User: What is the target, and where does the binder sit?

Target: MDDLNVNDYLKSHIRTVPDWPAPGVQFRDITPLLQDPRVFRVLIDAFVHRYMHPALRPDVVAGLDARGFILGSVVAYELGLGFVPIRKKGKLPFTTVEETYELEYGSATVELHTDAVKPGQRVLLIDDLIATGGTMMAGKKLLEKLGATVIEGAAIVDLPELGGSERIRATGLKLFTLVSFEGH

Starting binder: HITEADLNEREKKVLEIARNANADGGLDFYFEDDEDFLEFIIAQKLVPGITLEQVEKVLKLVR

Predicted complex (target, then binder):
Amino acid sequence: MDDLNVNDYLKSHIRTVPDWPAPGVQFRDITPLLQDPRVFRVLIDAFVHRYMHPALRPDVVAGLDARGFILGSVVAYELGLGFVPIRKKGKLPFTTVEETYELEYGSATVELHTDAVKPGQRVLLIDDLIATGGTMMAGKKLLEKLGATVIEGAAIVDLPELGGSERIRATGLKLFTLVSFEGH
Amino acid sequence: HITEADLNEREKKVLEIARNANADGGLDFYFEDDEDFLEFIIAQKLVPGITLEQVEKVLKLVR
Repeated sequence: MDDLNVNDYLKSHIRTVPDWPAPGVQFRDITPLLQDPRVFRVLIDAFVHRYMHPALRPDVVAGLDARGFILGSVVAYELGLGFVPIRKKGKLPFTTVEETYELEYGSATVELHTDAVKPGQRVLLIDDLIATGGTMMAGKKLLEKLGATVIEGAAIVDLPELGGSERIRATGLKLFTLVSFEGH
Repeated sequence: HITEADLNEREKKVLEIARNANADGGLDFYFEDDEDFLEFIIAQKLVPGITLEQVEKVLKLVR
């Protein structure tokens, strides 16, 4: 199955709930991708096949809170790598570093253990979906504070009309996504 | 304590959205916490000018 067929296959299994929770919203529900074992294998393999190539192979996979943990941990396991979670402030015990992302009407802070990565390590940064891009940009800054290089950001779904993927790429971070939806 | 009558128009709009999301438990299933719901509201441009404090206030009426 070529890349186009795989992406169309995966896209067809994402449930769109129109006008939920508000009129004009097209809610993109990825739960069916996880529920069907054949679809789930195809989903995971799409990332594993990309990141097993020597030029793109990371040293560690980092996942963003909380839906990025499912995808990121399985991808890390299949690549023979460790997984590190990036969590919202206050959800990690022990010694952490933090970075704050500014929302239009507030801010959010993410944390990472100070020993999660080592200087010079190559990190793949994974989430399930890119909307505003804020948590991924904060995660990138956080990993860089510890001396790591974020080689790519990755997600299942891009919603480019919401602007997050453009913002992420403007920071110089390459972003790999499997499917995109125009509209909300 | 806080009632719907205490809400301004933007907060009432957030309340409507939250009730629609929660009709069968979807609010807590699809949104990890209040900040996640706020980020969704911001990303979808549903209620301009809404703050985290306002969202937290509104969601107390839903749960």

Expert: The target is bacterial adenine phosphoribosyltransferase, a purine salvage enzyme. Its site combines a greasy patch (Trp20, Pro21, Val25, Phe27) with a charged region (Asp65, Arg67, Lys88, Lys91). The 63-residue minibinder covers the first with Ala21, Tyr30, Phe31 and Phe40, and meets the second with Glu32, Asp33 and Asp36. All structures and binding effects here are a model's predictions, not measurements.

User: What does Tyr30→Phe/Asp33→Glu/Phe40→Trp do to the binder?

Expert: It is expected to hurt. Binder Phe30 lacks the hydroxyl that bonded to target Asp29, Glu33 gives up the salt bridge to target Lys88 and nears the like-charged Asp65, and Trp40 loses target Phe27. Any of these could be responsible.

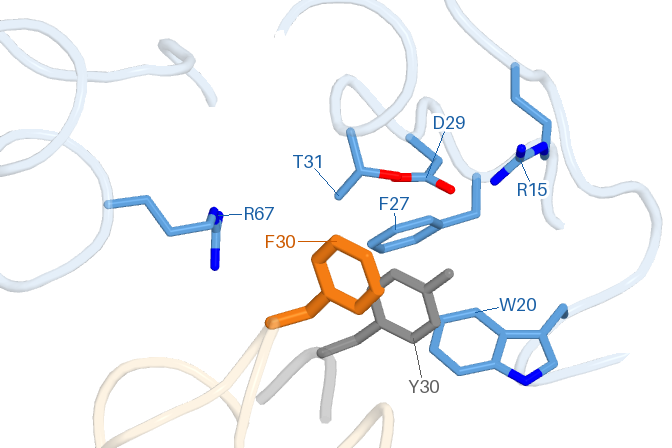
Tyr30→Phe near target Trp20, Phe27 and Asp29, with the old side chain gray, the new one orange and target residues blue. Each close-up shows one of several predicted models, with close polar atoms joined by dashes; the text follows the consensus of the predictions, so the two can differ.

User: And Asp33→His?

Expert: Predicted affinity is about unchanged. Salt bridges to target Lys88 and Lys91 give way to packing against both and a hydrogen bond to Asp65, apparently an even trade. The baseline, our best design so far, stays.

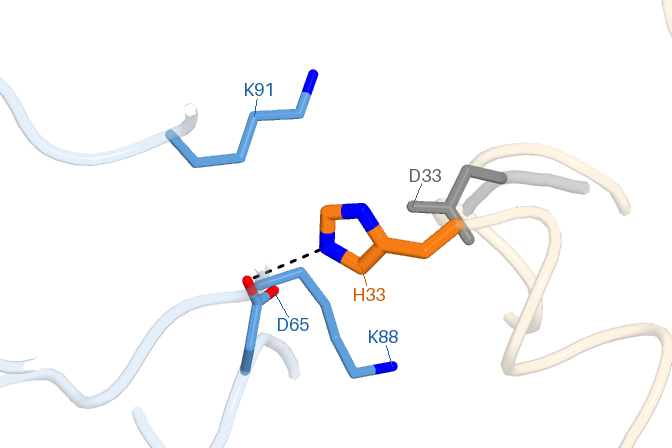
Asp33→His among target Asp65, Lys88 and Lys91.

User: What about Gln44→Arg?

Expert: This mutant is expected to enhance affinity and becomes the baseline. On the binder's third helix, glutamine only grazed target Val25 and His184. Arginine packs against His184 and hydrogen-bonds to its backbone, so a longer hydrogen-bond donor seems to suit this spot.

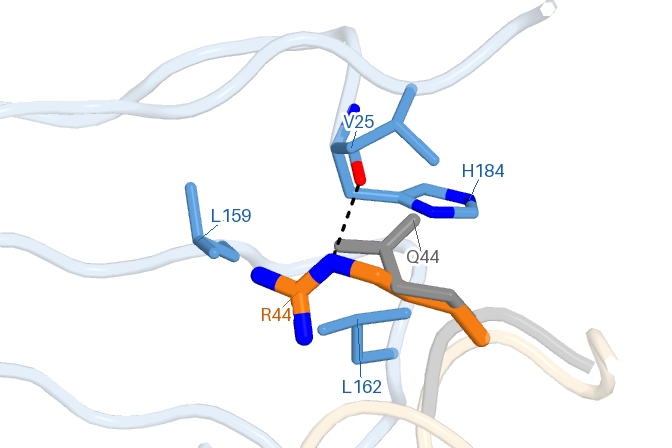
Gln44→Arg beside target Val25, Leu162 and His184.

User: Phe31→Met/Asp36→Glu/Glu39→Gly?

Expert: It is far inferior by the score. Binder Met31 keeps target Trp20 but trades Phe27 for Pro21. Glu36 adds a salt bridge to target Lys88, while Gly39, like the glutamate before it, makes little contact. Losing an aromatic ring and putting flexible glycine in a helix are both plausible costs.

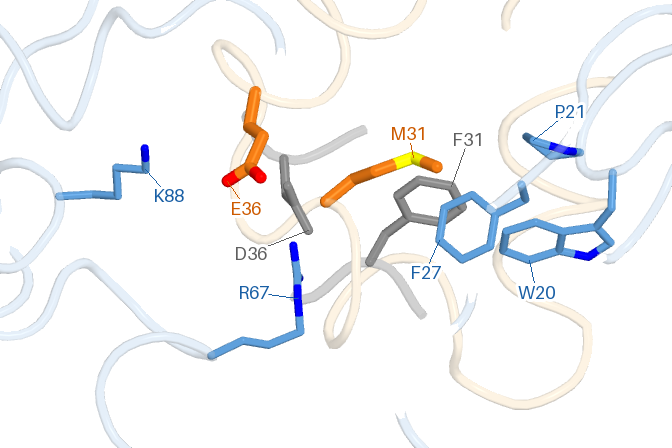
Phe31→Met and Asp36→Glu with target Trp20, Phe27, Arg67 and Lys88.

User: Does Lys13→Ala matter?

Expert: It is expected to be neutral, and is not kept. Neither side chain on the binder's first helix makes lasting contact with the target.

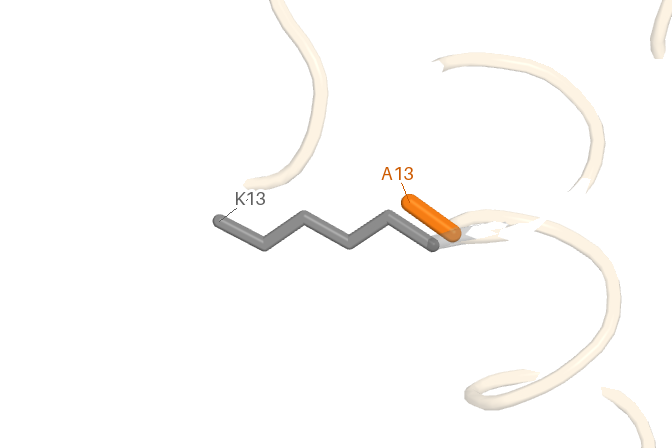
Lys13→Ala, with no target residue near enough to draw.

User: How does Arg44→Tyr fare?

Expert: It is expected to reduce affinity. The ring lies against target Val25, Leu162 and His184, but the backbone hydrogen bond disappears. Extra packing apparently cannot replace arginine's polar contact.

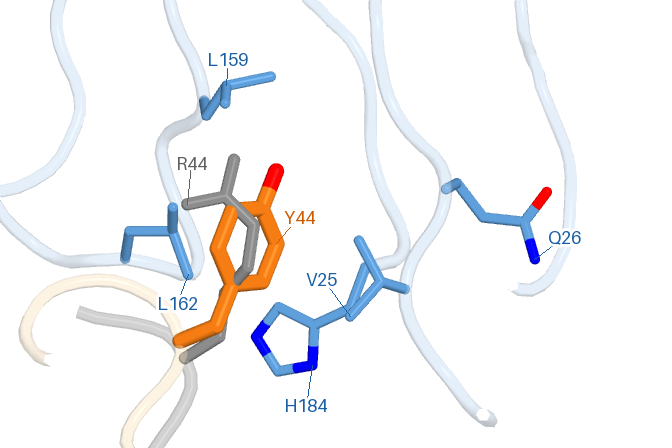
Arg44→Tyr near target Val25, Leu162 and His184.

User: Ala21→Leu/Phe40→Lys/Ala43→Leu?

Expert: This is expected to hurt badly, and the binder has no reliable placement. Its Ala21 nestled against target Trp20 and Pro21, Phe40 covered Pro21, Val25 and Phe27, and Ala43 skimmed Thr132 and Leu162. Larger leucines may crowd the interface, and lysine brings charge to a greasy surface, but their effects cannot be separated.

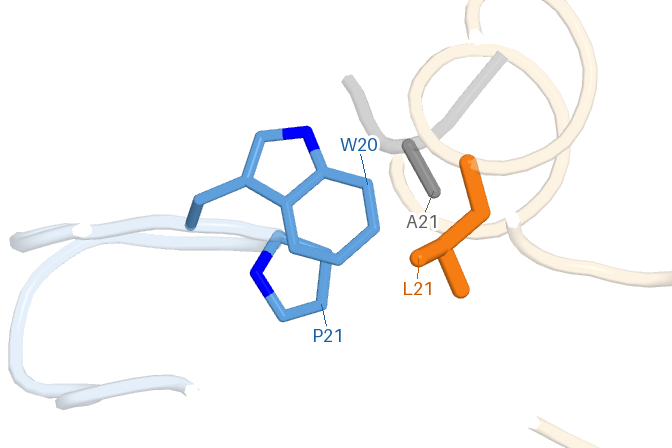
Ala21→Leu against target Trp20 and Pro21.

User: What happens with Ile17→Arg/Asn20→Arg/Arg44→Pro?

Expert: The mutant is much inferior by the score, with no dependable bound structure. Binder Ile17 rested on target Pro21 and Ala22, and Asn20 bonded to Pro21's backbone. Arginines may fit poorly there, while proline cannot donate Arg44's hydrogen bond and tends to break helices.

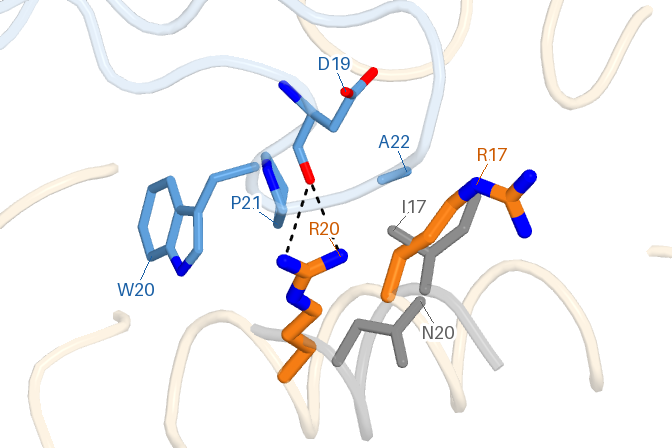
Ile17→Arg and Asn20→Arg by target Trp20, Pro21 and Ala22.

User: And Asp33→His, now that the baseline carries Arg44?

Expert: Again, little change is expected, so it is not adopted. Histidine makes the same swap of lysine salt bridges for packing and a bond to target Asp65, while binder Asp36 picks up target Lys88.

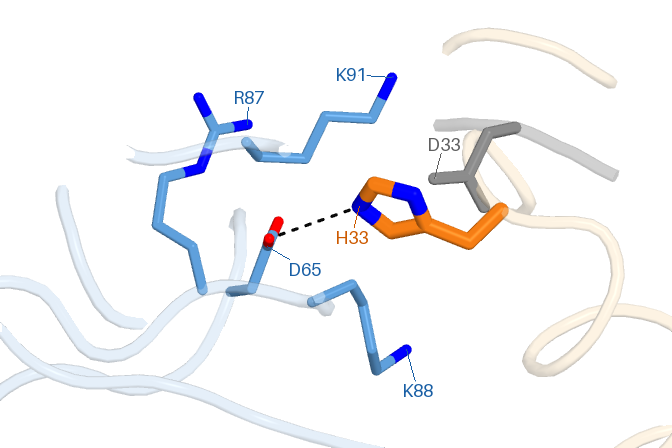
Asp33→His with target Asp65, Arg87, Lys88 and Lys91.

User: Asp33→Leu/Glu39→Gln/Arg44→Asn?

Expert: It is expected to reduce affinity sharply, and the binder shifts position. Its Leu33 touches target Lys88 without pairing with any charge, and the short Asn44 meets Val25 instead of His184. Gln39 gains packing on target Tyr105 and Thr132, seemingly too little to offset the lost polar contacts.

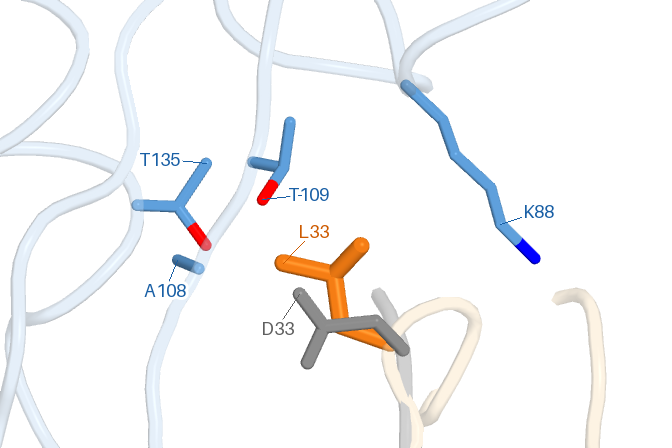
Asp33→Leu near target Lys88 and Ala108, with the old binder laid onto the new pose.

User: What of Tyr30→Ser/Phe31→Met/Glu35→Asp?

Expert: A large loss of affinity is expected, and the model cannot place the binder with confidence. Two binder rings that covered target Trp20 and Phe27 go at once. That seems a likelier cause than shortening Glu35, which only brushed target Lys88.

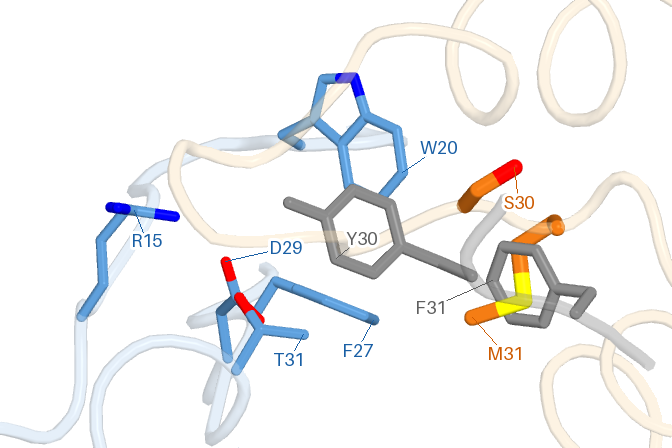
Tyr30→Ser and Phe31→Met near target Trp20, Phe27 and Asp29, with the mutant laid onto the earlier design's pose.

User: Ala21→Ser?

Expert: That is expected to hurt. Alanine sat snugly on target Trp20 and Pro21, whereas serine hardly meets them, and binder Phe31 also loses Trp20. A hydroxyl probably suits this nonpolar spot poorly.

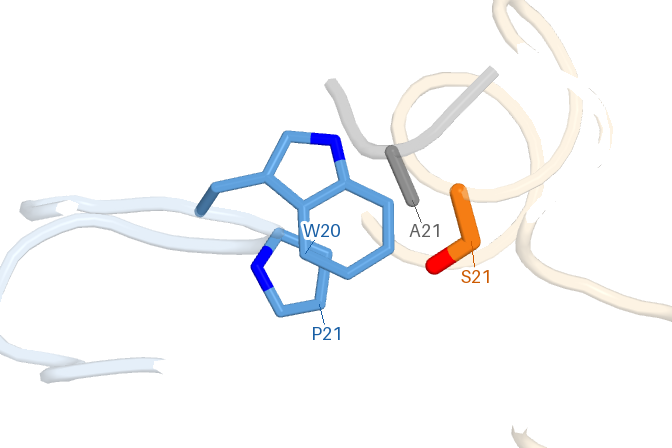
Ala21→Ser beside target Trp20 and Pro21.

User: Glu39→Asp?

Expert: It is level by the score, so the baseline stands. Glutamate grazed target Thr135 and aspartate grazes Lys88, so neither seems to contribute much in this design.

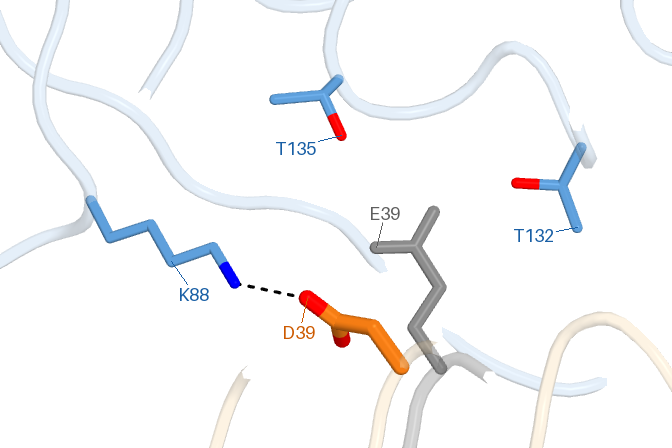
Glu39→Asp near target Lys88, Thr132 and Thr135.

User: How about Phe29→Lys/Asp33→His/Leu38→Tyr?

Expert: This mutant is expected to help and becomes the baseline. Binder Leu38 had no lasting contact, but tyrosine reaches target Leu103 and hydrogen-bonds to Tyr105's backbone. His33 bonds to target Asp65 as before, and Lys29 touches target Thr31 less than phenylalanine did. Since histidine alone was neutral, Tyr38 is a plausible source of the gain, though no mutant isolates it.

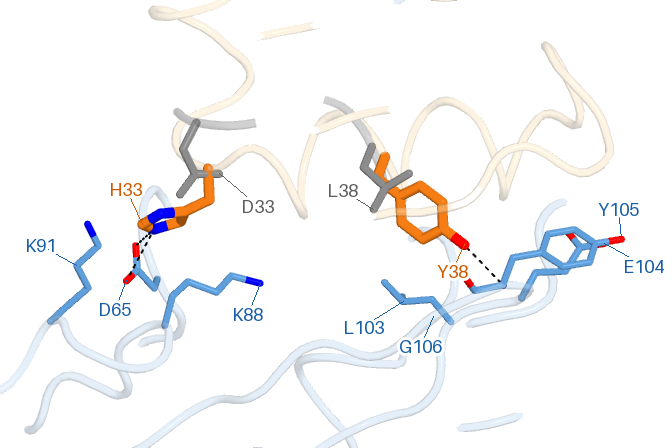
Asp33→His and Leu38→Tyr with target Asp65, Lys88, Leu103 and Tyr105.

User: Lys29→Glu/Tyr30→Leu/His33→Tyr?

Expert: It is inferior by the score. Binder Tyr33 adds a hydrogen bond to target Arg87, and Glu29 makes only a glancing contact with Arg67. Leu30 keeps target Trp20 and Phe27 but loses Asp29 and Arg67, while binder Phe31 and Phe40 each shed a contact. Looser coverage of the greasy patch may be the cost.

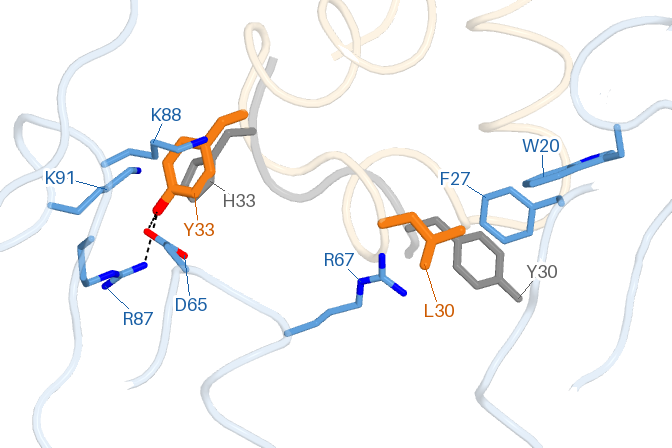
Tyr30→Leu and His33→Tyr with target Trp20, Phe27, Asp65 and Arg87.

User: Lys13→Ala/Tyr30→Phe/Glu32→Pro?

Expert: It is expected to enhance affinity, and all three edits join the baseline. Binder Phe30 still packs on target Trp20, Phe27 and Asp29 but loses its hydrogen bonds, Pro32 touches target Ala66 less than glutamate did, and Ala13 stays out of contact. The contacts don't explain the gain. Proline might stiffen the binder's loop, and it removes an acid near target Asp65.

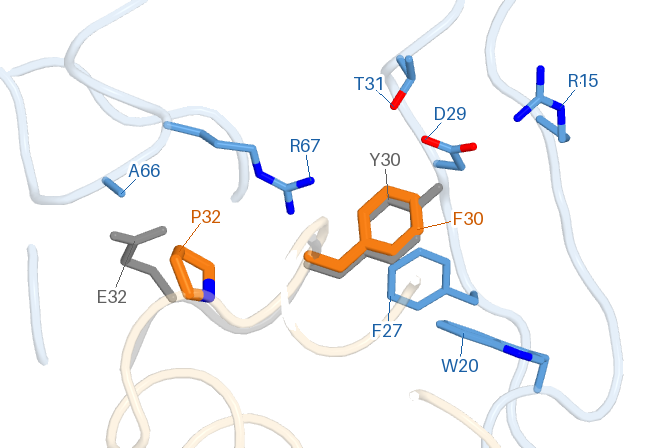
Tyr30→Phe and Glu32→Pro near target Trp20, Phe27, Asp29 and Ala66.

User: Ala21→Leu/Glu39→Asp/Arg44→Glu?

Expert: This is expected to hurt severely, and no trustworthy placement emerges. In the baseline, binder Glu39 now pairs with target Lys88 and bonds to Tyr101, which shorter aspartate may not manage. Leu21 may crowd target Trp20 and Pro21, and Glu44 cannot donate arginine's bond to target His184.

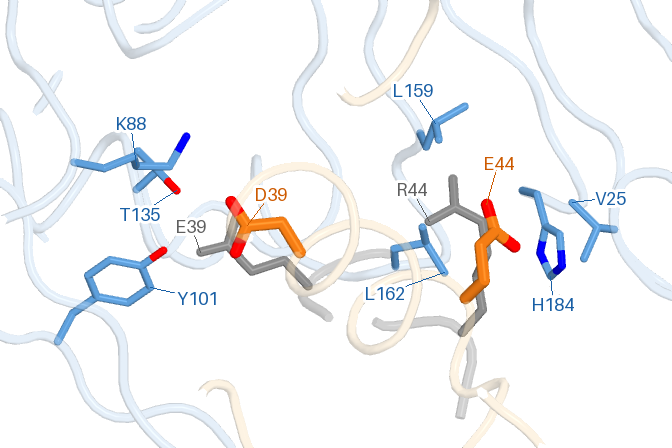
Glu39→Asp and Arg44→Glu with target Lys88, Tyr101 and His184.

User: Which design is best overall?

Expert: The one carrying Lys13→Ala/Phe29→Lys/Tyr30→Phe/Glu32→Pro/Asp33→His/Leu38→Tyr/Gln44→Arg. It is far superior to the start by the score, with a confidently predicted interface.

Final binder: HITEADLNEREKAVLEIARNANADGGLDKFFPHDEDFYEFIIARKLVPGITLEQVEKVLKLVR

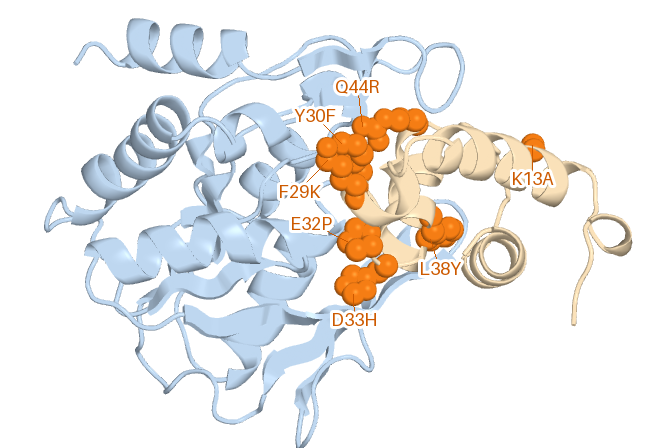
The final complex, with the target pale blue, the binder pale orange and side chains that differ from the start as orange spheres.

User: What does this target want from a binder?

Expert: The predictions favor nonpolar cover for target Trp20, Pro21, Val25 and Phe27, with aromatic rings at binder positions 30, 31 and 40 and a small alanine at 21. Binder Ile17 and Asn20 hold the same target loop.

Around that core, they favor binder Arg44 bonding to target His184's backbone. Binder position 33 takes aspartate or histidine about equally well. The best design also has Tyr38 reaching target Leu103, Asp36 and Glu39 pairing with target Lys88, and proline at 32, though their separate contributions are uncertain.

The predictions disfavor serine at binder position 21 and tyrosine at 44. Every other replacement of Ala21 or Arg44, and every loss of a core ring, also fared worse, but those came alongside other edits, so the warning is less certain.